Target: CRISPR system ring nuclease SSO2081-like domain-containing protein from Sulfuracidifex (possibly a single domain of it).

Target sequence, whose residues carry no prefix below: MKLVASLGTSPGGILETFEYLRGRGIEVNDIVIVKTKDSAVSKAYDYLLSMFSCCVKLRYNDVMMGAIDLPFSDITTSDDLNELMKIVSPAINQGDYVDITGGRKAISMVMGLIAMKRKAHVVTTIVSQSKYNEVQEKLRKGHQPVTQNCSPSDKEFFCSLLSSDAVTIEINL

Starting antibody Fv, with heavy (H:) and light (L:) chains each numbered sequentially: VH: EVQLVESGGGVVQPGRSLRLSCAASGFTFSNYVMHWVRQAPGRGLEWVAVIYLTGKYKHYVDSVKGRFTISRDNSKNTLYLQMNSLRAEDTAVYFCASDSSIYRPGLAYWGQGTLVTVSS VL: DIQMTQSPSSLSASVGDRVTITCRASQSVYFSLNWYQQKPGKAPNLLIFAAFRLHSGVPSRFSGSGSGTEFTLTISSLQPEDFAAYYCLQDSSYPETFGQGTRLEIK

A model of the two together, with the target as the first chain:
């Protein structure tokens, strides 16, 4: 199964959603990130990959993360909506999970509607304001994102960005 | 099996036009971002253009902007490059390329290329 | 436009050697960096995408690392079939740009 998530300027919530689903016995093997190419979003994605590589992948070796880059930064025209629908719909199959926590409101809303139409699950993850602020401050300080081989200090830094008190809510309609 | 097959290359004089085609099979063409990449003889690779799924979103390298038009026909599984006002520096092998999936970027699938020679 | 600079431009090595090729961007491309191998007269083959992720079917002797402005492709133990040209490509922003290439030759 896939977890398809919209990403904004904060990497928080997505990996917490993944761990919530795995903790419930839902075998998510692919995390698909829907994002724009904006510099702030790209930086958040680098941190998300580093958190995945340094923490989450060490605990779950049967999961991969990929990204969909949108050709626009927000939905402002019917062409934008049409393109989003074409790009994202093939990635969301029946039984998949769609995380609408982050990203632009219009993009996450449309992803939720696609999920409803295709009989996928819709979830959102709540992270405390203090943890969100901590993550955003760490993003601004500019710790270098890491690739496959995390040092002990890299692990300490990127693992600290995960929220232990995050709450995942499934939206049942 | 994924296949990309370019056609339409040839020898033309400067200022003339050519239209390249890329026939796709073995995957759902309409779900993939498509690219053109070229390589002048004995030279490196140069990215030329990209087109998104509906055909509405396109980008070009500056040297071809205004002269080349990338397009696609999803009903025919075909990518096109209309090349107008050709110059000698457009002489290259032209490859079409595609990502391996919509959520794994990178040009994973390539055609074998078609040669365009612009000379007087 | 983002300029990509590869080093070295050419390299001679023996089978079994560890080989490193570097690619430097004129501005941050984050992790949006791909590596390709090209043999004479053939289309390029994707080796690495997203700076460090191995493409399906690529031997594990290939690895990628880096983020931002400096990236490295490593071949841990060179094999006869690895003698080729190698290119990086940034896909962070349009126009996408290749490095000028590195030719890896047998010593």
């Amino acid at each position: 199964m896939k977890l398809v998530a919209s990403l904004g300027t904060s990497p928080g919530g997505i990996l917490e959603t993944f761990e919530y689903l795995r903790g419930r016995g839902i075998e998510v093997n692919d995390i698909v990130i829907v994002k724009t190419k904006d510099s702030a979003v790209s930086k958040a994605y680098d941190y998300l990959l580093s958190m995945f590589s340094c923490c989450v992948k060490l605990r779950y070796n049967d999961v991969m993360m990929g990204a969909i880059d949108l050709p626009f930064s927000d939905i402002t025209t019917s062409d934008d909506l049409n393109e989003l629908m074409k790009i994202v719909s093939p990635a969301i199959n029946q039984g998949d999970y769609v995380d609408i926590t982050g990203g632009r409101k219009a993009i996450s809303m449309v992803m939720g509607l696609i999920a409803m139409k295709r009989k996928a699950h819709v979830v959102t993850t709540i992270v405390s304001q203090s943890k969100y602020n901590e993550v955003q401050e760490k993003l601004r300080k500019g710790h270098q994102p890491v690739t496959q081989n995390c040092s002990p200090s890299d692990k300490e830094f990127f693992c600290s960005l995960l929220s232990s008190d995050a709450v995942t809510i499934e939206i049942n309609l | 099996e994924v296949q990309l097959v370019e056609s339409g290359g040839g020898v033309v004089q400067p200022g003339r036009s050519l239209r390249l085609s890329c026939a796709a099979s073995g995957f759902t063409f309409s779900n993939y971002v498509m690219h053109w990449v070229r390589q002048a003889p004995g030279r490196g690779l140069e990215w030329v253009a990209v087109i998104y799924l509906t055909g509405k979103y396109k980008h070009y390298v500056d040297s071809v902007k205004g002269r080349f038009t990338i397009s696609r026909d999803n009903s025919k599984n075909t990518l096109y490059l209309q090349m107008n006002s050709l110059r000698a520096e457009d002489t290259a092998v032209y490859f079409c390329a595609s990502d391996s999936s919509i959520y794994r970027p990178g040009l994973a699938y390539w055609g074998q290329g078609t040669l365009v020679t612009v000379s007087s | 436009d983002i300029q990509m600079t590869q080093s070295p431009s050419s390299l001679s090595a023996s089978v079994g050697d560890r080989v490193t090729i570097t690619c430097r961007a004129s501005q941050s491309v984050y992790f949006s960096l791909n590596w390709y191998q090209q043999k004479p007269g053939k289309a390029p083959n994707l080796l690495i995408f997203a700076a460090f992720r191995l493409h399906s079917g690529v031997p594990s002797r290939f690895s990628g690392s880096g983020s931002g402005t400096e990236f490295t492709l490593t071949i841990s133990s060179l094999q006869p079939e690895d003698f080729a040209a190698y290119y990086c490509l940034q896909d962070s922003s349009y126009p996408e740009t290749f490095g000028q290439g590195t030719r890896l030759e047998i010593k």

All structures and binding effects described here were computed rather than measured.

## Mutant 1

The substitutions H:T54Y in CDR-H2 and L:F31N in CDR-L1 were predicted to destabilize the starting complex greatly. H:T54 had hydrogen-bonded to E83 on a target helix, while L:F31 had packed against D46, L49, P145 and T147. No reliable pose emerged, so neither substitution could be singled out, and the starting design was retained.

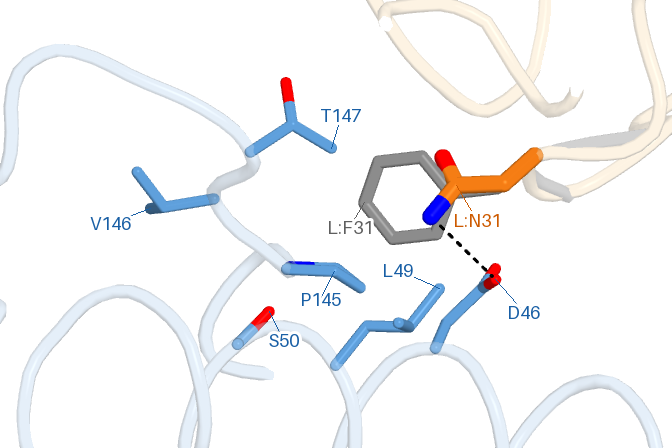
L:F31N near D46, L49, P145 and T147, with the old side chain gray, the new one orange and target residues blue. Only one of the repeated predictions is pictured each time, with dashes for its possible hydrogen bonds; only those that persist from model to model count as bonds in the text.

## Mutant 2

H:L53I in CDR-H2 left predicted binding about the same and was not kept. Like leucine, isoleucine packed against K86 and I87 and made a backbone hydrogen bond to E83, suggesting that either branched side chain suited this helix surface.

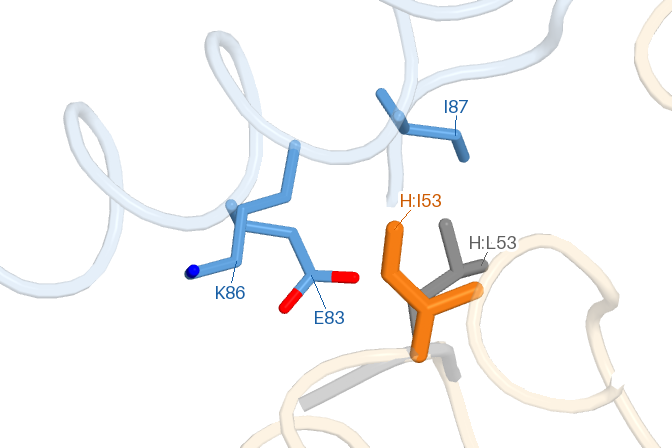
H:L53I beside E83, K86 and I87.

## Mutant 3

Together, H:Y57F in CDR-H2 and L:F31M were predicted to stabilize the complex, giving a new best design so far. Phenylalanine lost tyrosine's hydrogen bonds to D80 but still packed against P71, F72, D79 and E83, and now against D80. Methionine preserved the packing of L:F31 and added a backbone hydrogen bond to D46, perhaps helped by its flexibility. L:Y94 gained contact with K37, while L:Y30 lost D46. Neither substitution was tested alone.

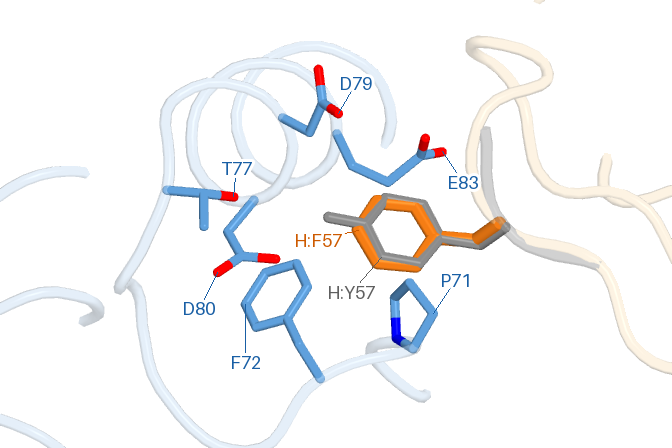
H:Y57F among P71, F72, D79, D80 and E83.

## Mutant 4

With H:L53P, the antibody was predicted to bind better, and this became the best design so far. Proline maintained the packing on K86 and I87 but lost the backbone hydrogen bond to E83. The contacts did not explain the gain, though proline may have stiffened the loop.

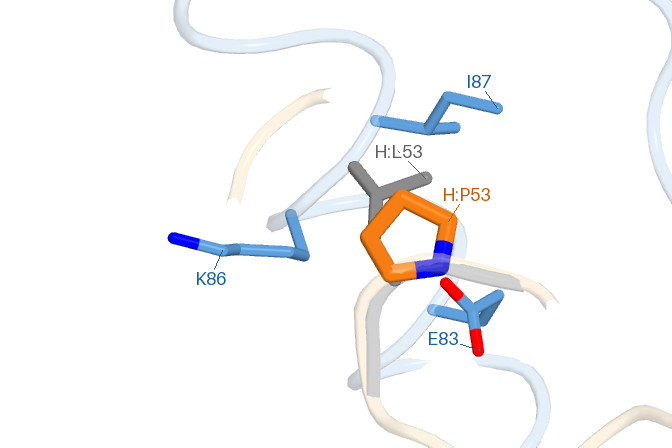
H:L53P beside E83, K86 and I87.

## Mutant 5

Combining H:Y52R in CDR-H2 with H:P105F in CDR-H3 was predicted to destabilize the complex severely. H:Y52 had rested against P71, E83 and I87, whereas H:P105 had only grazed A67. The mutant could not be placed with confidence, so the separate effects of introducing a charge and a bulky ring remained unknown. It was discarded.

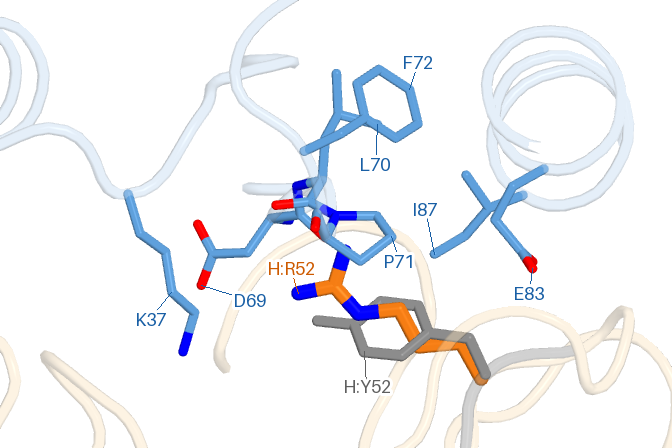
H:Y52R, laid onto the earlier design's pose, near P71, E83 and I87.

## Mutant 6

The L:F52L mutant, altered in CDR-L2, was predicted to bind worse and was dropped. Leucine contacted T147 just as phenylalanine had, so the local contacts offered no explanation. Elsewhere, the salt bridge from H:R104 to D30 disappeared, possibly reflecting a shift in the pose.

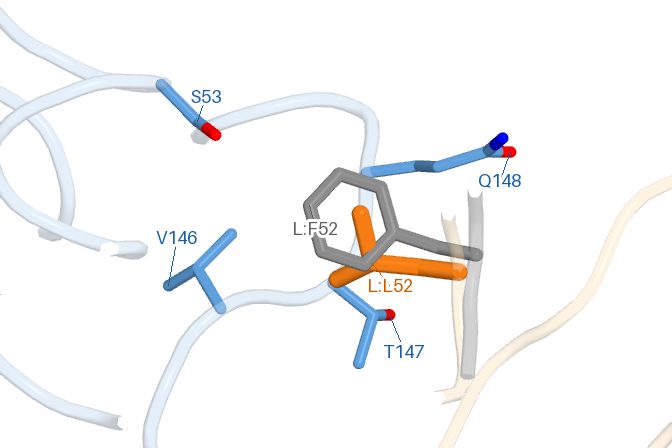
L:F52L near S53, V146, T147 and Q148.

## Mutant 7

H:Y52M was predicted to bind far worse than the best design so far. Methionine reached P71 and E83 but not I87, and the H:R104 salt bridge to D30 was lost. A broad aromatic ring probably spanned the target loop and helix better than a slender chain could. Tyrosine was retained.

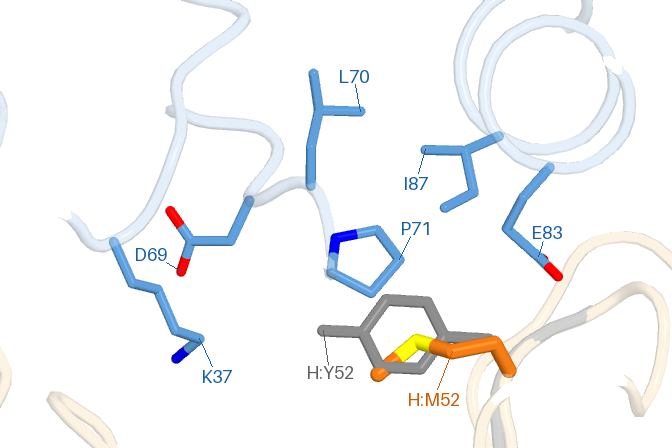
H:Y52M near P71, E83 and I87.

## Mutant 8

Introducing H:P105L was predicted to destabilize the complex, so proline stayed. Leucine made no persistent target contact, but its neighbors rearranged. The backbone hydrogen bonding to A67 passed from H:Y103 to H:R104, H:Y103 exchanged K2 for G66, and the D30 salt bridge broke. Proline therefore seemed to hold CDR-H3 in register with the target strand.

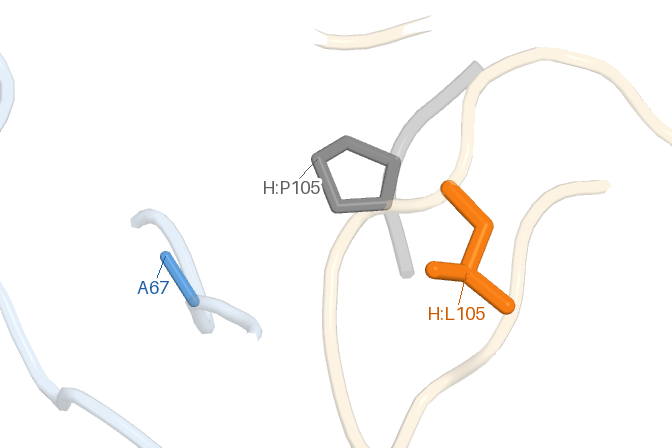
H:P105L near A67.

## Mutant 9

For H:N31L in CDR-H1, predicted binding was much worse, and the mutant was set aside. Asparagine had hydrogen-bonded to K86 and packed on P90. Leucine touched both but could not form that bond, suggesting that a polar group was preferable beside the lysine.

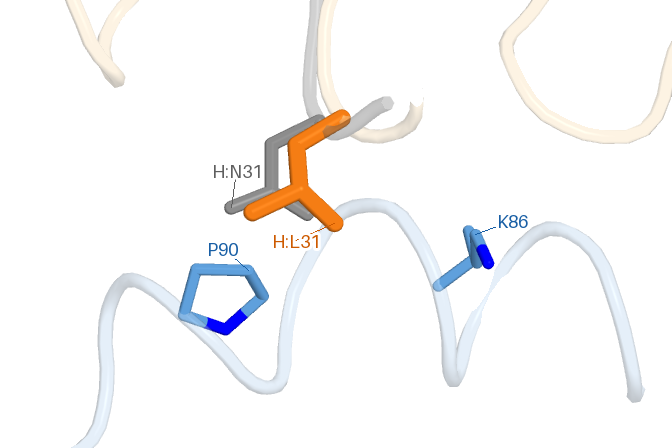
H:N31L beside K86 and P90.

## Mutant 10

H:G55Y in CDR-H2 with H:Y103H in CDR-H3 was predicted to destabilize the complex markedly and was not adopted. Glycine had brushed E83, and its replacement found no lasting contact. H:Y103 had packed against K2, V32 and I68 and paired backbones with A67, whereas histidine merely grazed D30 and M64. H:I102 also lost P90, and H:R104 its salt bridge. CDR-H3 appeared to have loosened, although either substitution could have contributed.

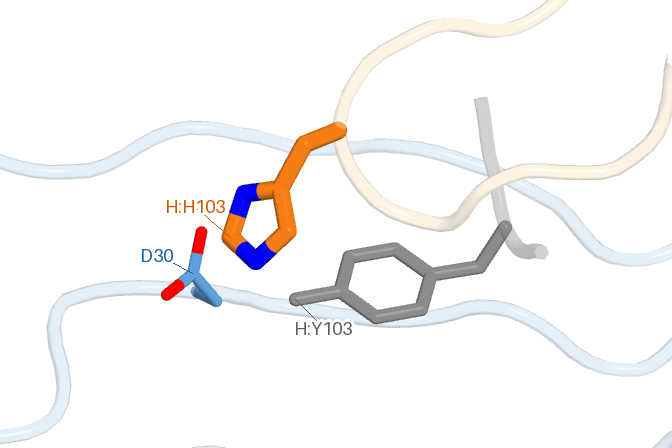
H:Y103H near D30, with the old binder laid onto the new pose.

## Mutant 11

On its own, H:Y103L was predicted to bind worse, and it was rejected. Leucine packed on D30 and V32 but gave up K2, I68 and the backbone pairing with A67. The H:I102 contact with P90 and the H:R104 salt bridge vanished too. Hydrophobicity alone seemed insufficient to replace tyrosine's reach across these strands.

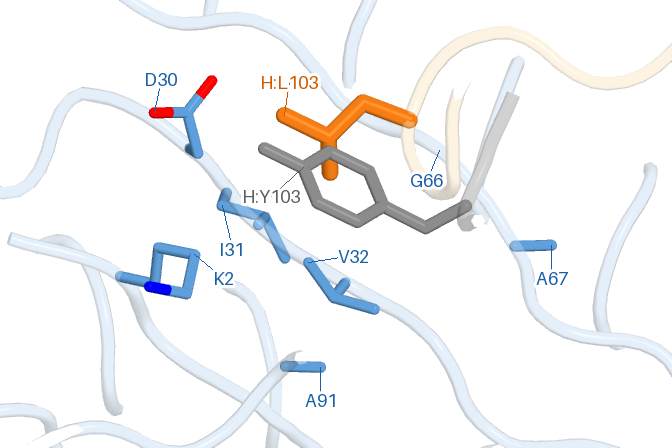
H:Y103L near K2, D30, V32 and A67.

## Mutant 12

The triple mutant H:V33F, H:T54H and H:F57Y was predicted to bind far worse and was not pursued. It enlarged a CDR-H1 residue that had skimmed I87, replaced the threonine bonded to E83, and restored the hydroxyl near D80. Crowding against the helix was plausible, but without a dependable pose the cause was unresolved.

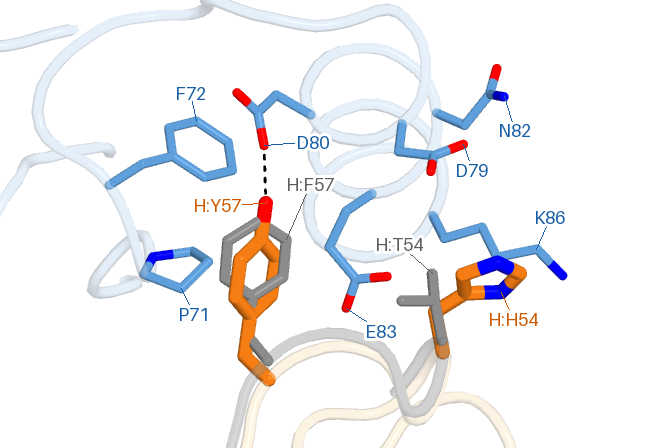
H:F57Y and H:T54H near P71, F72, D80, E83 and K86.

## Mutant 13

H:T54D alone was predicted to destabilize the complex greatly, so threonine remained. Aspartate kept the backbone hydrogen bond to E83 but lost threonine's other hydrogen bond and its packing on E83 and K86. It also placed a negative charge beside E83, probably replacing a favorable hydroxyl interaction with repulsion.

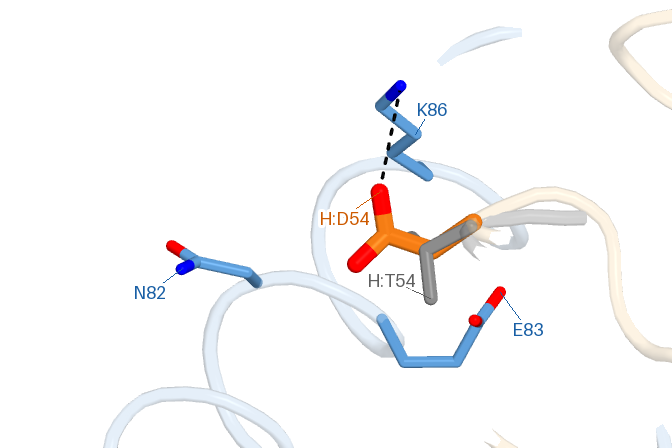
H:T54D beside N82, E83 and K86.

## Mutant 14

H:P53L, L:S32A and L:R53M were jointly predicted to stabilize the complex, and all were carried into the best design so far. The restored leucine regained its backbone hydrogen bond to E83. Position L:32 in CDR-L1 made no consistent target contact before or after. In CDR-L2, methionine preserved arginine's packing on M65, a suitably nonpolar partner, but lost its hydrogen bond to that residue's backbone. Since proline had earlier outperformed leucine, the light-chain substitutions may have supplied the gain, but they were never isolated.

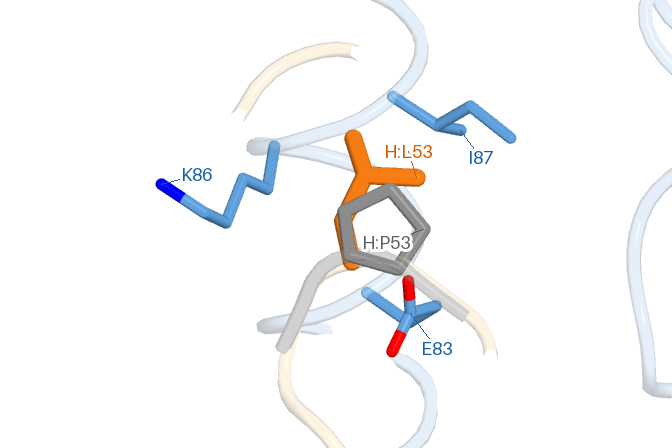
H:P53L beside E83, K86 and I87.

## Mutant 15

A mutant carrying H:L53P, H:T54S and H:I102P was predicted to bind worse and was left behind. H:P53 contacted only K86, losing I87 and the backbone bond to E83. Serine retained the hydrogen bonds to E83 but shed packing on N82 and E83. In CDR-H3, H:P102 only brushed I68, whereas isoleucine had packed against P90 and A91. Reduced coverage of the helix probably outweighed any benefit of proline at H:53.

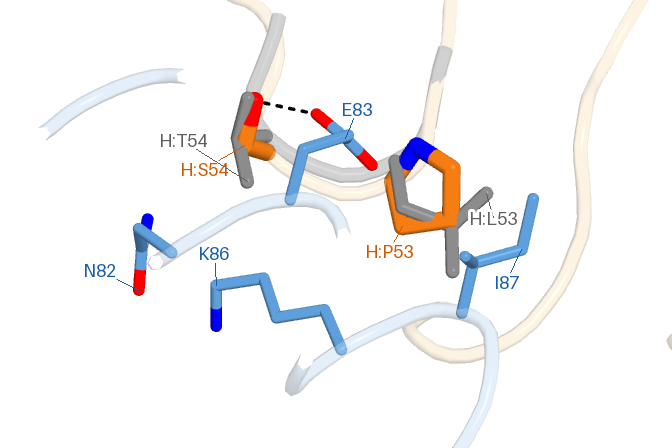
H:T54S and H:L53P beside N82, E83, K86 and I87.

## Mutant 16

H:L53Y, H:Y103Q and the CDR-L3 substitution L:Y94W were together predicted to destabilize the complex substantially, and none was kept. H:Y53 added packing on E83, and L:W94 packed on K37 and P71, where tyrosine had barely reached K37. However, H:Y52 lost E83 and I87, perhaps displaced by the larger rings. H:Q103 held V32, I68 and the A67 pairing but lost K2. The added contacts apparently did not compensate.

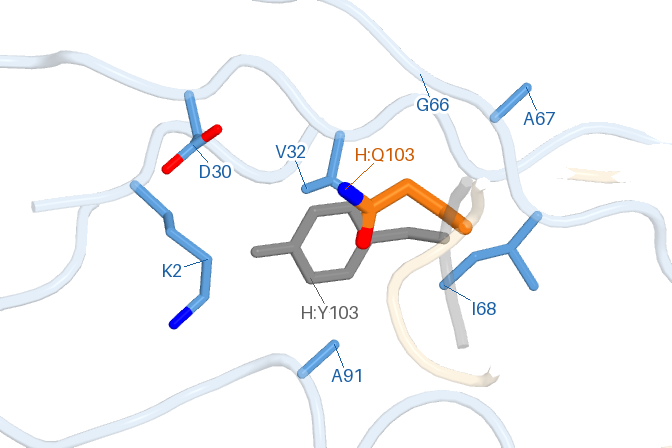
H:Y103Q near K2, V32, A67 and I68.

## Mutant 17

Pairing H:Y52T with H:R104Y gave far worse predicted binding, leaving the best design so far unchanged. Threonine barely reached E83 and missed P71 and I87. H:L53 and H:T54 lost their backbone bonds to E83, and H:L53 also lost K86. In CDR-H3, H:Y104 extended the packing from M64 to M65 and G66 but replaced the D30 salt bridge with a hydrogen bond. CDR-H2 seemed to have lost its support, although the two effects could not be separated.

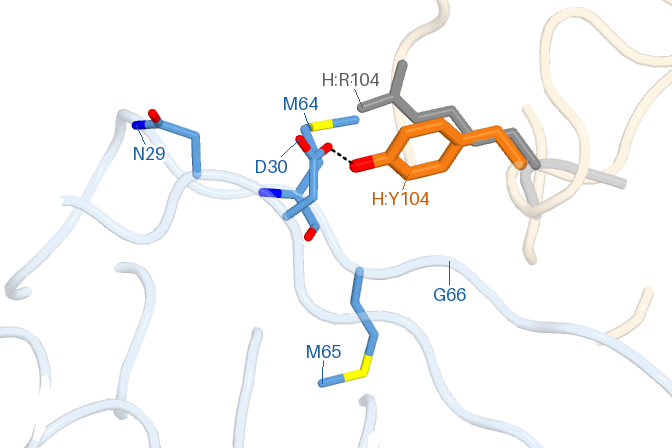
H:R104Y near D30, M64, M65 and G66.

## Final design and target preferences

The best design overall was mutant 14, which differed from the start by H:Y57F, L:F31M, L:S32A and L:R53M. It had a confidently modelled interface and was predicted to bind far better than the starting antibody.

Final sequence: VH: EVQLVESGGGVVQPGRSLRLSCAASGFTFSNYVMHWVRQAPGRGLEWVAVIYLTGKFKHYVDSVKGRFTISRDNSKNTLYLQMNSLRAEDTAVYFCASDSSIYRPGLAYWGQGTLVTVSS VL: DIQMTQSPSSLSASVGDRVTITCRASQSVYMALNWYQQKPGKAPNLLIFAAFMLHSGVPSRFSGSGSGTEFTLTISSLQPEDFAAYYCLQDSSYPETFGQGTRLEIK

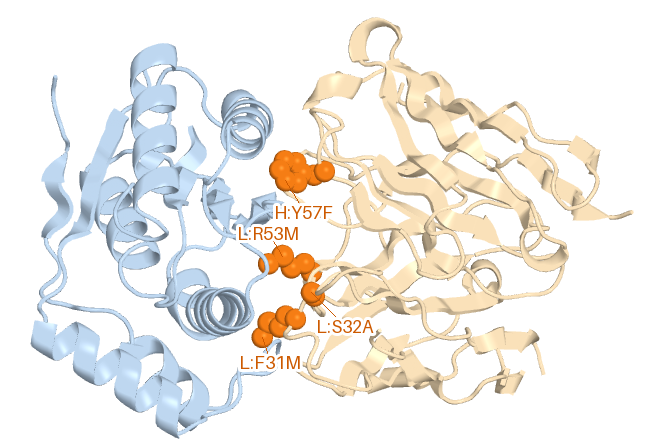
The final complex, with the target pale blue, the binder pale orange and side chains that differ from the start as orange spheres.

Along the target helix bearing E83, K86 and I87, the predictions favored an aromatic ring at H:52, a medium-sized nonpolar residue at H:53, a small hydroxyl side chain at H:54 and polar asparagine at H:31. H:F57 covered the adjoining P71 and F72, and H:I102 covered P90 and A91. At the target strands, they favored H:Y103 against V32 and I68 with its backbone paired to A67, positively charged H:R104 beside D30, and H:P105, which apparently shaped the loop.

In the light chain, the predictions favored phenylalanine over leucine at L:52. They also favored methionines at L:31, against D46 and L49, and at L:53, against M65, although these, like H:F57 and L:A32, were tested only in combination. The changes to avoid, by the same predictions, were a negative charge beside E83, loss of the polar group at H:31, replacement of the tyrosines at H:52 and H:103, and leucine at H:105. Every combination that added bulky rings at H:53 to H:55 also fared much worse.